# Engineering an antibody Fv against a CARD domain-containing protein

The target is a CARD domain-containing protein from Euacanthomorphacea.

Target sequence: LSCSPGTLNKHFVDKHRTALIQRVSTVPSLLDELLVRGVIKQEGYNTVMAQATSQAMMRELYKGPLNACGSSGKDIFYEILEELEPFLISDLKKL

Starting Fv, numbered sequentially along each chain: VH: EVQLVESGGGLIQPGGSLRLSCVVSGFRFSLKNLSWIRQAPGKGLEWVSVIYANKQIQYADSVKGRFTISRDSSQNTLYLQMNSLRAEDTAVYYCARFAYLGEAWGQGTLVTVSS VL: DIQMTQSPSPLSASVGDRVTITCQASQDIFEFLNWYQQKPGKAPKLLIHDGYFQAAGVPSRFSGSGSGTDFTFTISSLQPEDIATYYCQQKYLKIMTFGGGTKVEIK

In silico complex, binder last:
Amino acid sequence: LSCSPGTLNKHFVDKHRTALIQRVSTVPSLLDELLVRGVIKQEGYNTVMAQATSQAMMRELYKGPLNACGSSGKDIFYEILEELEPFLISDLKKL
Amino acid sequence: EVQLVESGGGLIQPGGSLRLSCVVSGFRFSLKNLSWIRQAPGKGLEWVSVIYANKQIQYADSVKGRFTISRDSSQNTLYLQMNSLRAEDTAVYYCARFAYLGEAWGQGTLVTVSS
Amino acid sequence: DIQMTQSPSPLSASVGDRVTITCQASQDIFEFLNWYQQKPGKAPKLLIHDGYFQAAGVPSRFSGSGSGTDFTFTISSLQPEDIATYYCQQKYLKIMTFGGGTKVEIK
């Protein structure tokens, strides 16, 4: 998915990585959906769930499972975020 | 297969009330954003309301204060309670699931507001 | 609210013609725009999402382009089954809005 016109674009979830790490609060629900949708495997789920804070979970999610998934996995991640954090996503679209 | 089936439409007098239902199957109901969209006869599509997976709600200005969206997860059903109906509310009402990677629509249910 | 202005409406064309429909947003919506097809008596069907991307199962003759405020939907070679009304819809803001629609007819 291209997020803007032009030749070089990051995926929306990569462009907004810092904000998503800081502001996503529904991380367990997000991980459940990522597992069900096959974006992450059980080992990645367990590693992320073991982190002590939402911010640490999100950093671990980006560092491991999301770094390993392709564009289609990030599309699914965006879809889940839009469903679970619609006002956060709306705010980020404005940037 | 995702299915959305609306019901509850009919003929109603101006000022009356009607409740629409949308029974949903084929996906996890509680984790989806669900919307009502309407289309007046011979006219275009108009968004009416959305209820998000996190239970936040938005309404079009034209229906605020008169319509109430709600969901019952135990019955996989989305509702639209329509009060103080007006002639301009006459439309086919669709329930729909809008997601980044796809969408699903019901078949629509006709609401006619006429004396 | 973001106003979506669609043109032309209506549109008559022959089988095999290249058909172009435009949609203009009242403010920058980046690429957050969808295109829908609606046949009489049926619910709308998503064809193009986020300006450019074909939805699953959509024939290659349907395409979208543009960003910002000006968007274009193209049918490269009109087929008889493409008789329908086409709508653009912005998804940039939480409150969605649709264009007025373009009815495509065979002349």

All structures and binding changes described here come from computational prediction rather than measurement.

## The loops facing the target's helices

With VH p.Asn54Phe, the predicted hold of the binder on the target loosens. In the starting design, which is the first baseline, this CDR-H2 asparagine rests against target Pro86. Phenylalanine could in principle pack well on a proline, but the variant has no reliable pose, so its bulk may be hard to accommodate here. Asn54 stays.

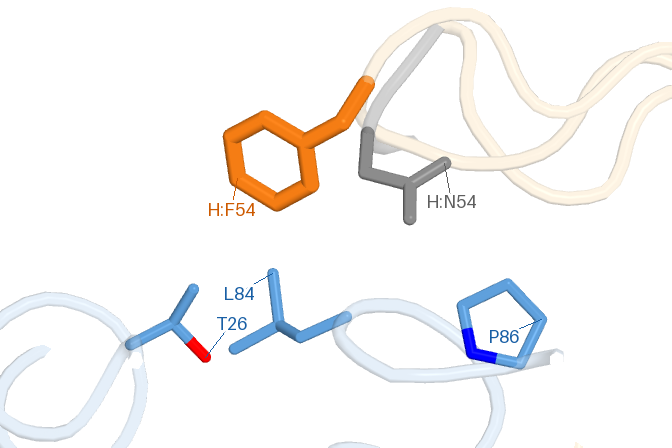
VH p.Asn54Phe is overlaid on the baseline pose near target Pro86, with the old side chain gray, the new one orange and target residues blue. Here and below, any dashes link polar atoms that lie close in one sampled model; only those that persist from model to model count as bonds in the text.

What VL p.Lys91Asp does to predicted binding is weaken it. The CDR-L3 lysine makes a backbone hydrogen bond to target Lys93, whereas the aspartate variant cannot be placed with confidence. Target Glu82 lies nearby, so reversing the charge plausibly introduces repulsion. The baseline keeps its lysine.

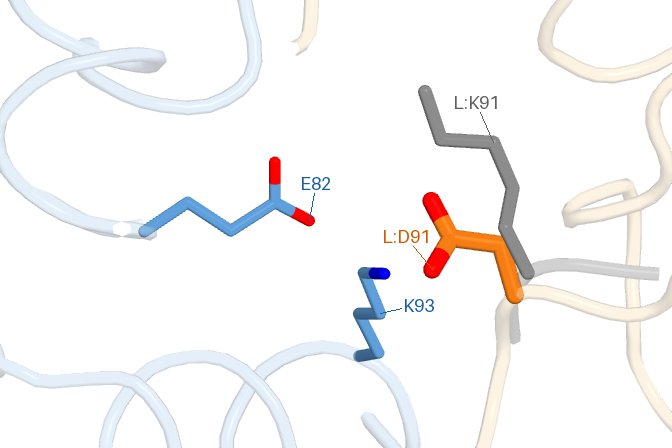
VL p.Lys91Asp is shown with target Glu82 and Lys93.

For VH p.Leu101Ile, the predicted direction of binding is downward. Leu101 in CDR-H3 lies against target Asp75, Ile76 and Glu79 and makes a backbone hydrogen bond to Glu79. Isoleucine is just as large and nonpolar but branches closer to the backbone, and it yields no dependable pose. Shape appears to matter here, and leucine is retained.

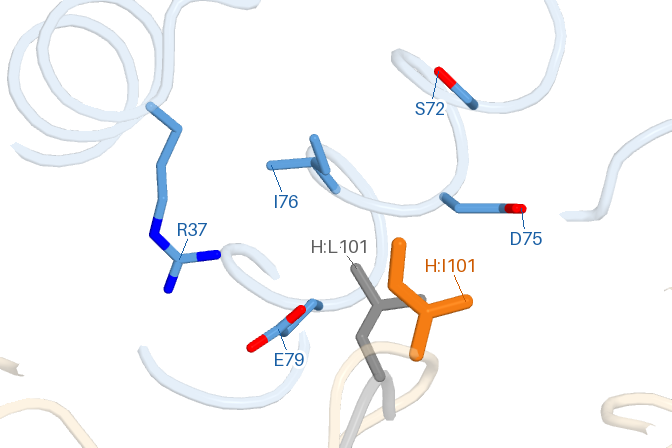
VH p.Leu101Ile is shown with target Asp75, Ile76 and Glu79.

With VH p.Tyr100Ser, the binder's modelled grip slackens. This CDR-H3 tyrosine covers target Asp75, Tyr78 and Glu79, which span about one helical turn. Serine keeps a hydroxyl but gives up the ring, and the pose becomes uncertain, suggesting that the broad aromatic surface is what counts. The mutation is dropped.

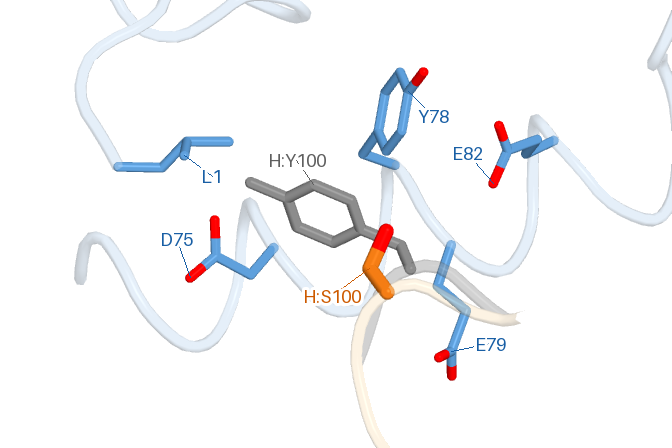
VH p.Tyr100Ser is overlaid on the baseline pose beside target Asp75, Tyr78 and Glu79.

What VL p.Lys94Leu does to binding, as computed, is strengthen it. The CDR-L3 lysine touches target Phe87 and Ser90 without forming a salt bridge. Leucine keeps both contacts and adds Pro86. A nonpolar side chain probably suits this proline and phenylalanine patch because it can be buried without stripping water from a charge. This variant becomes the baseline.

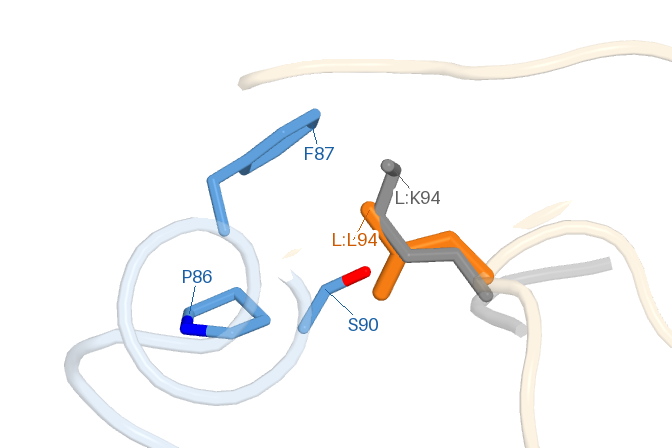
VL p.Lys94Leu is shown with target Pro86, Phe87 and Ser90.

For VH p.Tyr100Asp with VL p.Glu31Gly, predicted binding heads steeply downward. VH Tyr100 now touches target Pro5 as well as Asp75, Tyr78 and Glu79, while VL Glu31 in CDR-L1 has no stable partner. The variant has no trustworthy pose. Removing the ring and putting a negative charge beside two target acids is a likely cause, although the glycine could also contribute by making its loop more flexible. Neither mutation is kept.

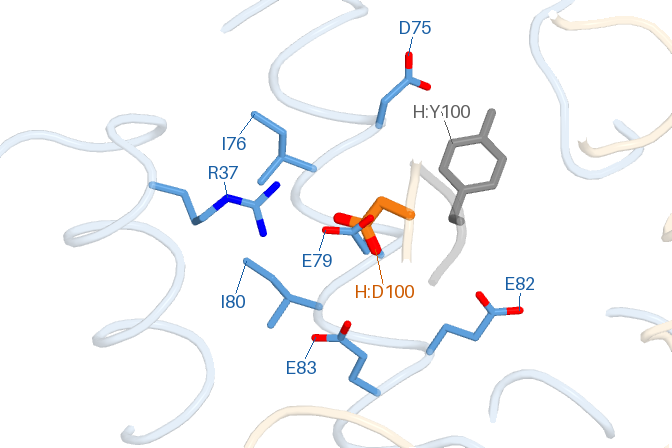
VH p.Tyr100Asp is overlaid on the baseline pose among target residues including Asp75, Glu79 and Glu82.

## The surface around target Lys93

With VL p.Phe32Trp and VL p.Tyr92Asn, the predicted hold is essentially unchanged. In CDR-L1, Phe32 touches target Pro5 and Lys93; tryptophan instead meets Phe12 and Lys93 and hydrogen-bonds to the Lys93 backbone. In CDR-L3, Tyr92 lies against target Lys93 and Lys94, while asparagine only grazes these and Ser90. VL Phe30 also picks up target Lys94. Gains and losses may cancel, or both may be small. The baseline stands.

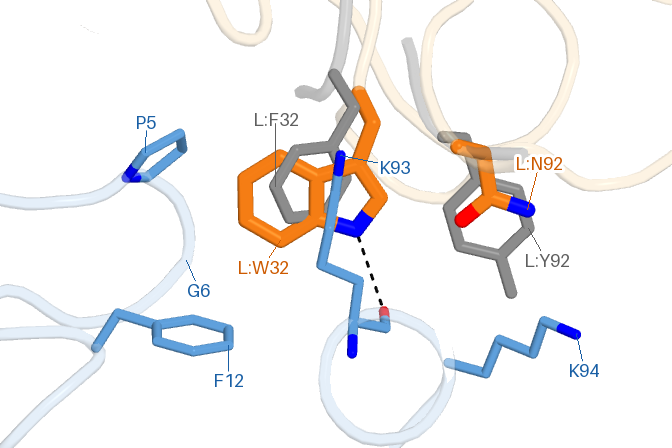
VL p.Phe32Trp and VL p.Tyr92Asn are shown with target Phe12, Lys93 and Lys94.

What VL p.Phe32Trp alone does to modelled binding is leave it about as it is. The larger ring retains target Pro5 and Lys93 and adds Phe12 and Tyr78, so more contact does not necessarily bring a predicted gain. Since the result is similar with or without VL Asn92, VL Tyr92 seems replaceable in this setting. The baseline is unchanged.

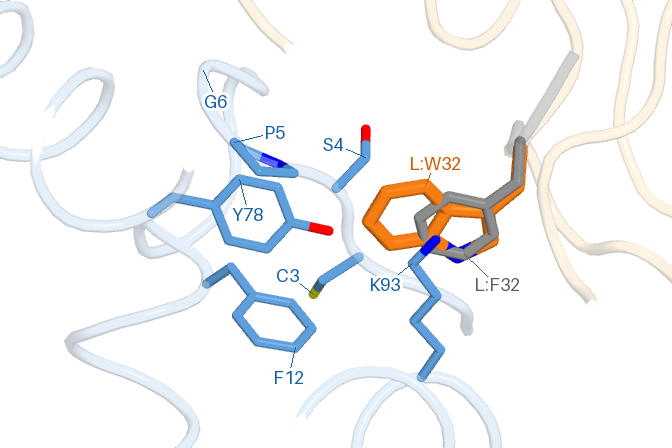
VL p.Phe32Trp is shown with target Pro5, Phe12, Tyr78 and Lys93.

For VH p.Glu103Asp with VL p.Phe32Trp, the computed direction is upward. The tryptophan touches target Phe12, Tyr78 and Lys93, giving up Pro5. Neither acid at VH position 103, in CDR-H3, steadily contacts the target. Elsewhere, VH Leu31 leaves target Glu33, and VH Lys32 no longer sits close to the like-charged target Arg37.

Tryptophan alone makes little difference, so the shorter acid may act indirectly by adjusting the loop, either by itself or in concert with the new ring. Both mutations enter the baseline.

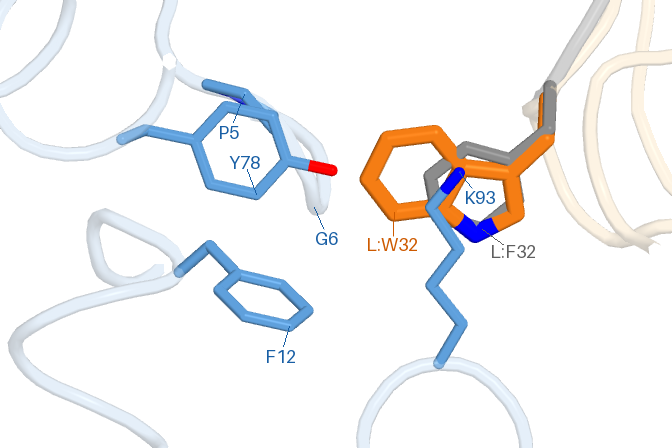
VL p.Phe32Trp is shown with target Phe12, Tyr78 and Lys93.

## The acidic face and its margins

With VL p.Phe53Lys, the predicted hold on the target tightens. This CDR-L2 phenylalanine touches target Ser2 in the starting design but has no lasting contact in the current baseline. Lysine just reaches target Asp75. A positive charge near an acidic surface may help at a distance, though so faint a contact explains little. The lysine is carried forward.

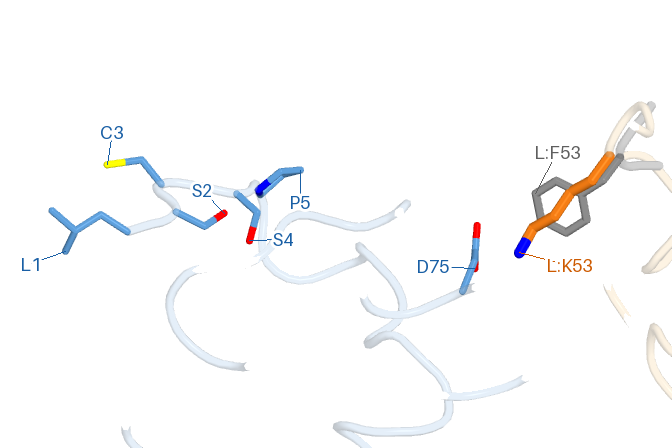
VL p.Phe53Lys is shown with target Ser2, Pro5 and Asp75.

What VH p.Leu101Arg does to predicted binding is weaken it severely. Arginine forms a salt bridge with target Asp75, but loses leucine's packing on Ile76 and Glu79 and its backbone hydrogen bond to Glu79. The disturbance spreads: VH Asn33 and VH Arg97 lose their bonds to target Glu83, VH Tyr52 leaves target Phe87, and VH Lys32 again approaches target Arg37. VH Asn54 does gain contact with target Pro86.

Together with the isoleucine result, this suggests that leucine's fit helps seat the heavy chain, a role that one new salt bridge cannot replace. Leucine stays.

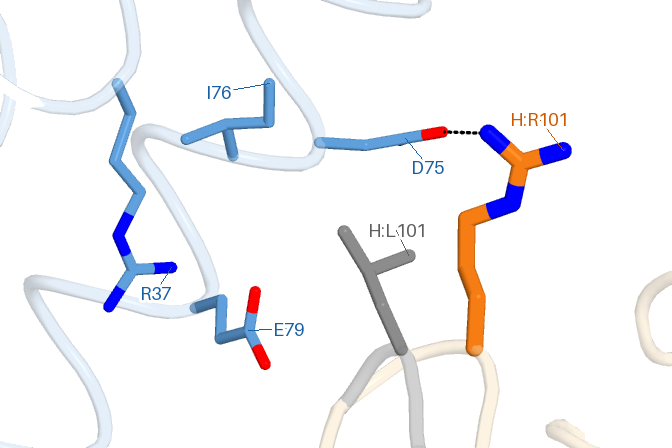
VH p.Leu101Arg is shown with target Arg37, Asp75, Ile76 and Glu79.

For VL p.Lys91Glu with VL p.Tyr92Gln, expected binding moves downward. In this baseline, VL Lys91 forms a salt bridge with target Glu82 in addition to its backbone bond to Lys93. Glutamate pairs with target Lys93 instead, but sits close to the like charge of Glu82. Glutamine only brushes target Lys94, where tyrosine covers both lysines.

VH Asn33 loses its bond to target Glu83, VH Tyr52 leaves target Pro86 and Phe87, and VH Lys32 nears target Arg37. New packing by VH Lys32 on target Glu83 and by VL Phe30 on target Lys94 apparently does not compensate. The earlier aspartate result points toward the charge reversal, but these two mutations are not separated. Both are discarded.

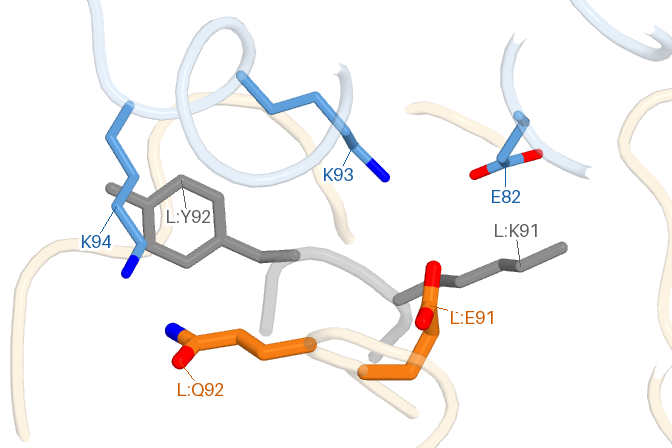
VL p.Lys91Glu and VL p.Tyr92Gln are shown with target Glu82, Lys93 and Lys94.

With VH p.Ala53Val, the modelled hold stays about the same. This CDR-H2 alanine has no steady contact in the baseline, and valine only skims target Glu83. There seems to be room for the extra methyl groups but little for them to bury. Alanine remains.

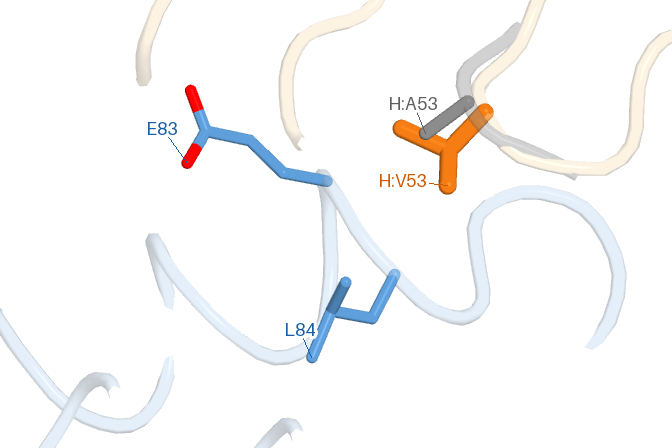
VH p.Ala53Val is shown with target Glu83 and Leu84.

What VL p.Gly51Ala does to predicted binding is leave it much as it is. Neither residue at this CDR-L2 position makes a persistent contact with the target, and the loop appears to tolerate the added methyl group. The mutation is not adopted.

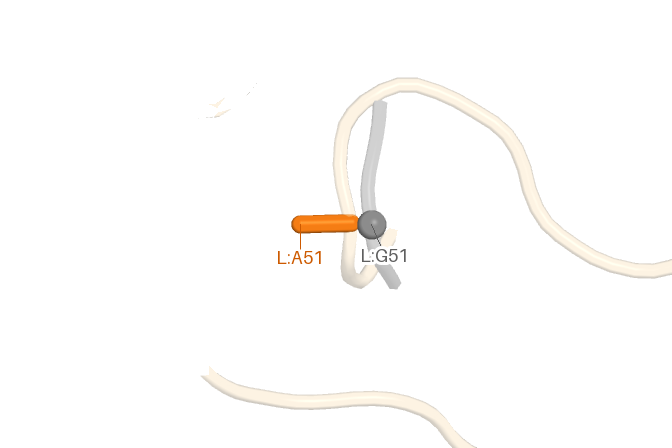
VL p.Gly51Ala is shown with no target residue close enough to be drawn.

## Target Glu82, Glu83 and the adjoining patch

For VH p.Arg28Thr with VL p.Lys91Arg, the predicted direction is upward. In CDR-H1, Arg28 forms a salt bridge with target Glu33, which threonine gives up without finding another partner. VL Arg91 preserves both the salt bridge to target Glu82 and the backbone bond to Lys93.

Arginine's flat, charged end may pair better with the carboxylate, but the contacts show no clear gain, and neither mutation can be credited alone. The bridge to target Glu33 seems dispensable in this combination. The pair joins the baseline.

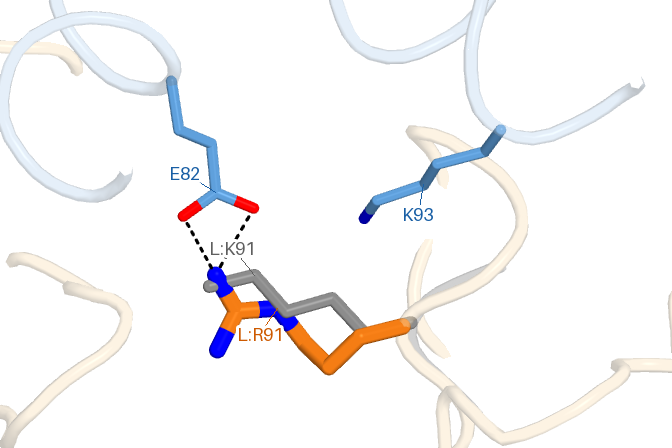
VL p.Lys91Arg is shown with target Glu82 and Lys93.

With VH p.Tyr52Arg, the binder's computed hold loosens drastically. This CDR-H2 tyrosine rests on target Pro86 and Phe87, and the arginine variant finds no convincing pose. Replacing an aromatic ring with a flexible, charged side chain probably suits this nonpolar patch poorly, mirroring the preference for leucine over lysine at VL position 94. Tyrosine is retained.

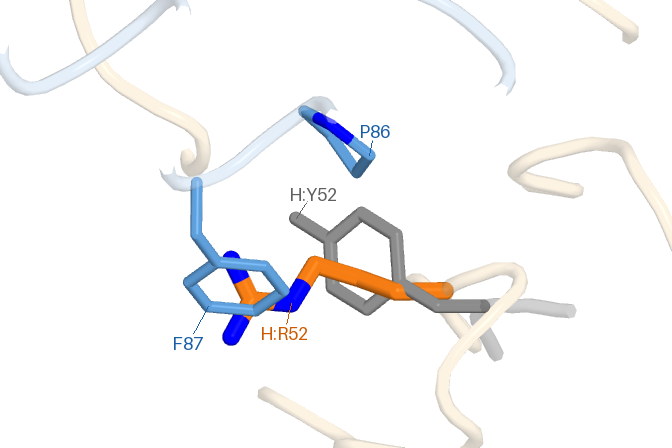
VH p.Tyr52Arg is overlaid on the baseline pose beside target Pro86 and Phe87.

What VH p.Asn33Val and VH p.Phe98Glu together do to predicted binding is weaken it greatly. Asn33 in CDR-H1 hydrogen-bonds to the backbone of target Glu83, whereas valine can only pack against that residue. Phe98 in CDR-H3 lightly touches the same Glu83, and glutamate makes no steady contact.

VH Tyr52 loses target Phe87, while VH Leu31 gains target Glu33, VH Asn54 gains target Pro86, and VH Ala53 forms a bond between its backbone and that of target Glu83. The lost asparagine bond, the added negative charge or the removal of a ring that supports the loop could each be responsible. Neither mutation is kept.

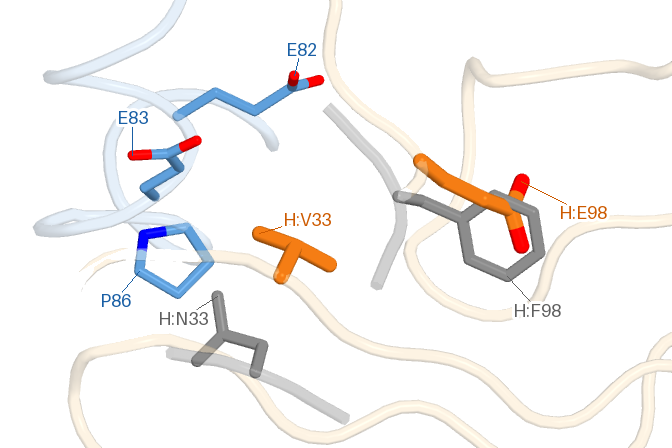
VH p.Asn33Val and VH p.Phe98Glu are shown with target Glu82, Glu83 and Pro86.

## The interface as a whole

The best design carries VH p.Arg28Thr and p.Glu103Asp, with VL p.Phe32Trp, p.Phe53Lys, p.Lys91Arg and p.Lys94Leu. It is predicted to bind far better than the starting Fv, and its interface is modelled with confidence.

Final sequences: VH: EVQLVESGGGLIQPGGSLRLSCVVSGFTFSLKNLSWIRQAPGKGLEWVSVIYANKQIQYADSVKGRFTISRDSSQNTLYLQMNSLRAEDTAVYYCARFAYLGDAWGQGTLVTVSS VL: DIQMTQSPSPLSASVGDRVTITCQASQDIFEWLNWYQQKPGKAPKLLIHDGYKQAAGVPSRFSGSGSGTDFTFTISSLQPEDIATYYCQQRYLLIMTFGGGTKVEIK

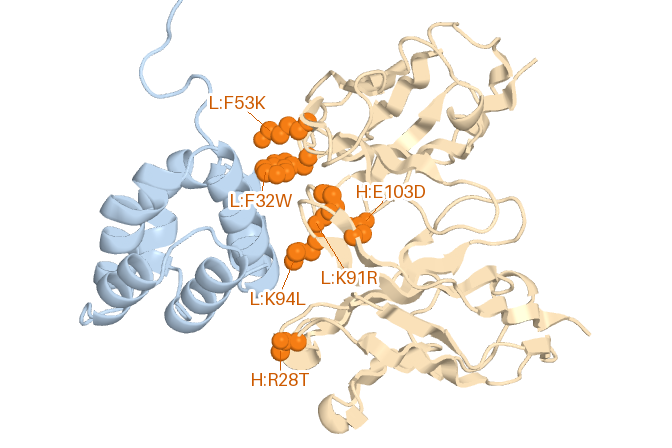
The final complex shows the target in pale blue, the binder in pale orange and the side chains that differ from the start as orange spheres.

The predictions favor a binder that matches both shape and charge along the target's helices. Target Asp75, Ile76, Tyr78 and Glu79 call for close packing despite their acidity, with an aromatic ring at VH position 100 and leucine at VH position 101. Target Pro86 and Phe87 favor aromatic or nonpolar cover, supplied by VH Tyr52 and VL Leu94.

Between these patches, the models favor positive and polar partners. VL Arg91 pairs with target Glu82, while VH Lys32 and VH Arg97 pair with target Glu83 and VH Asn33 bonds to its backbone, although those three VH residues are never tested singly. At the margins, lysine is preferred to phenylalanine at VL position 53, and VL Trp32 is accommodated against target Phe12, Tyr78 and Lys93.

The predictions disfavor acids at VL position 91, shrinking VH Tyr100, enlarging VH Asn54 to phenylalanine, and replacing VH Leu101 even with its isomer. They also disfavor trading a well-packed side chain for arginine simply because the target surface nearby is acidic.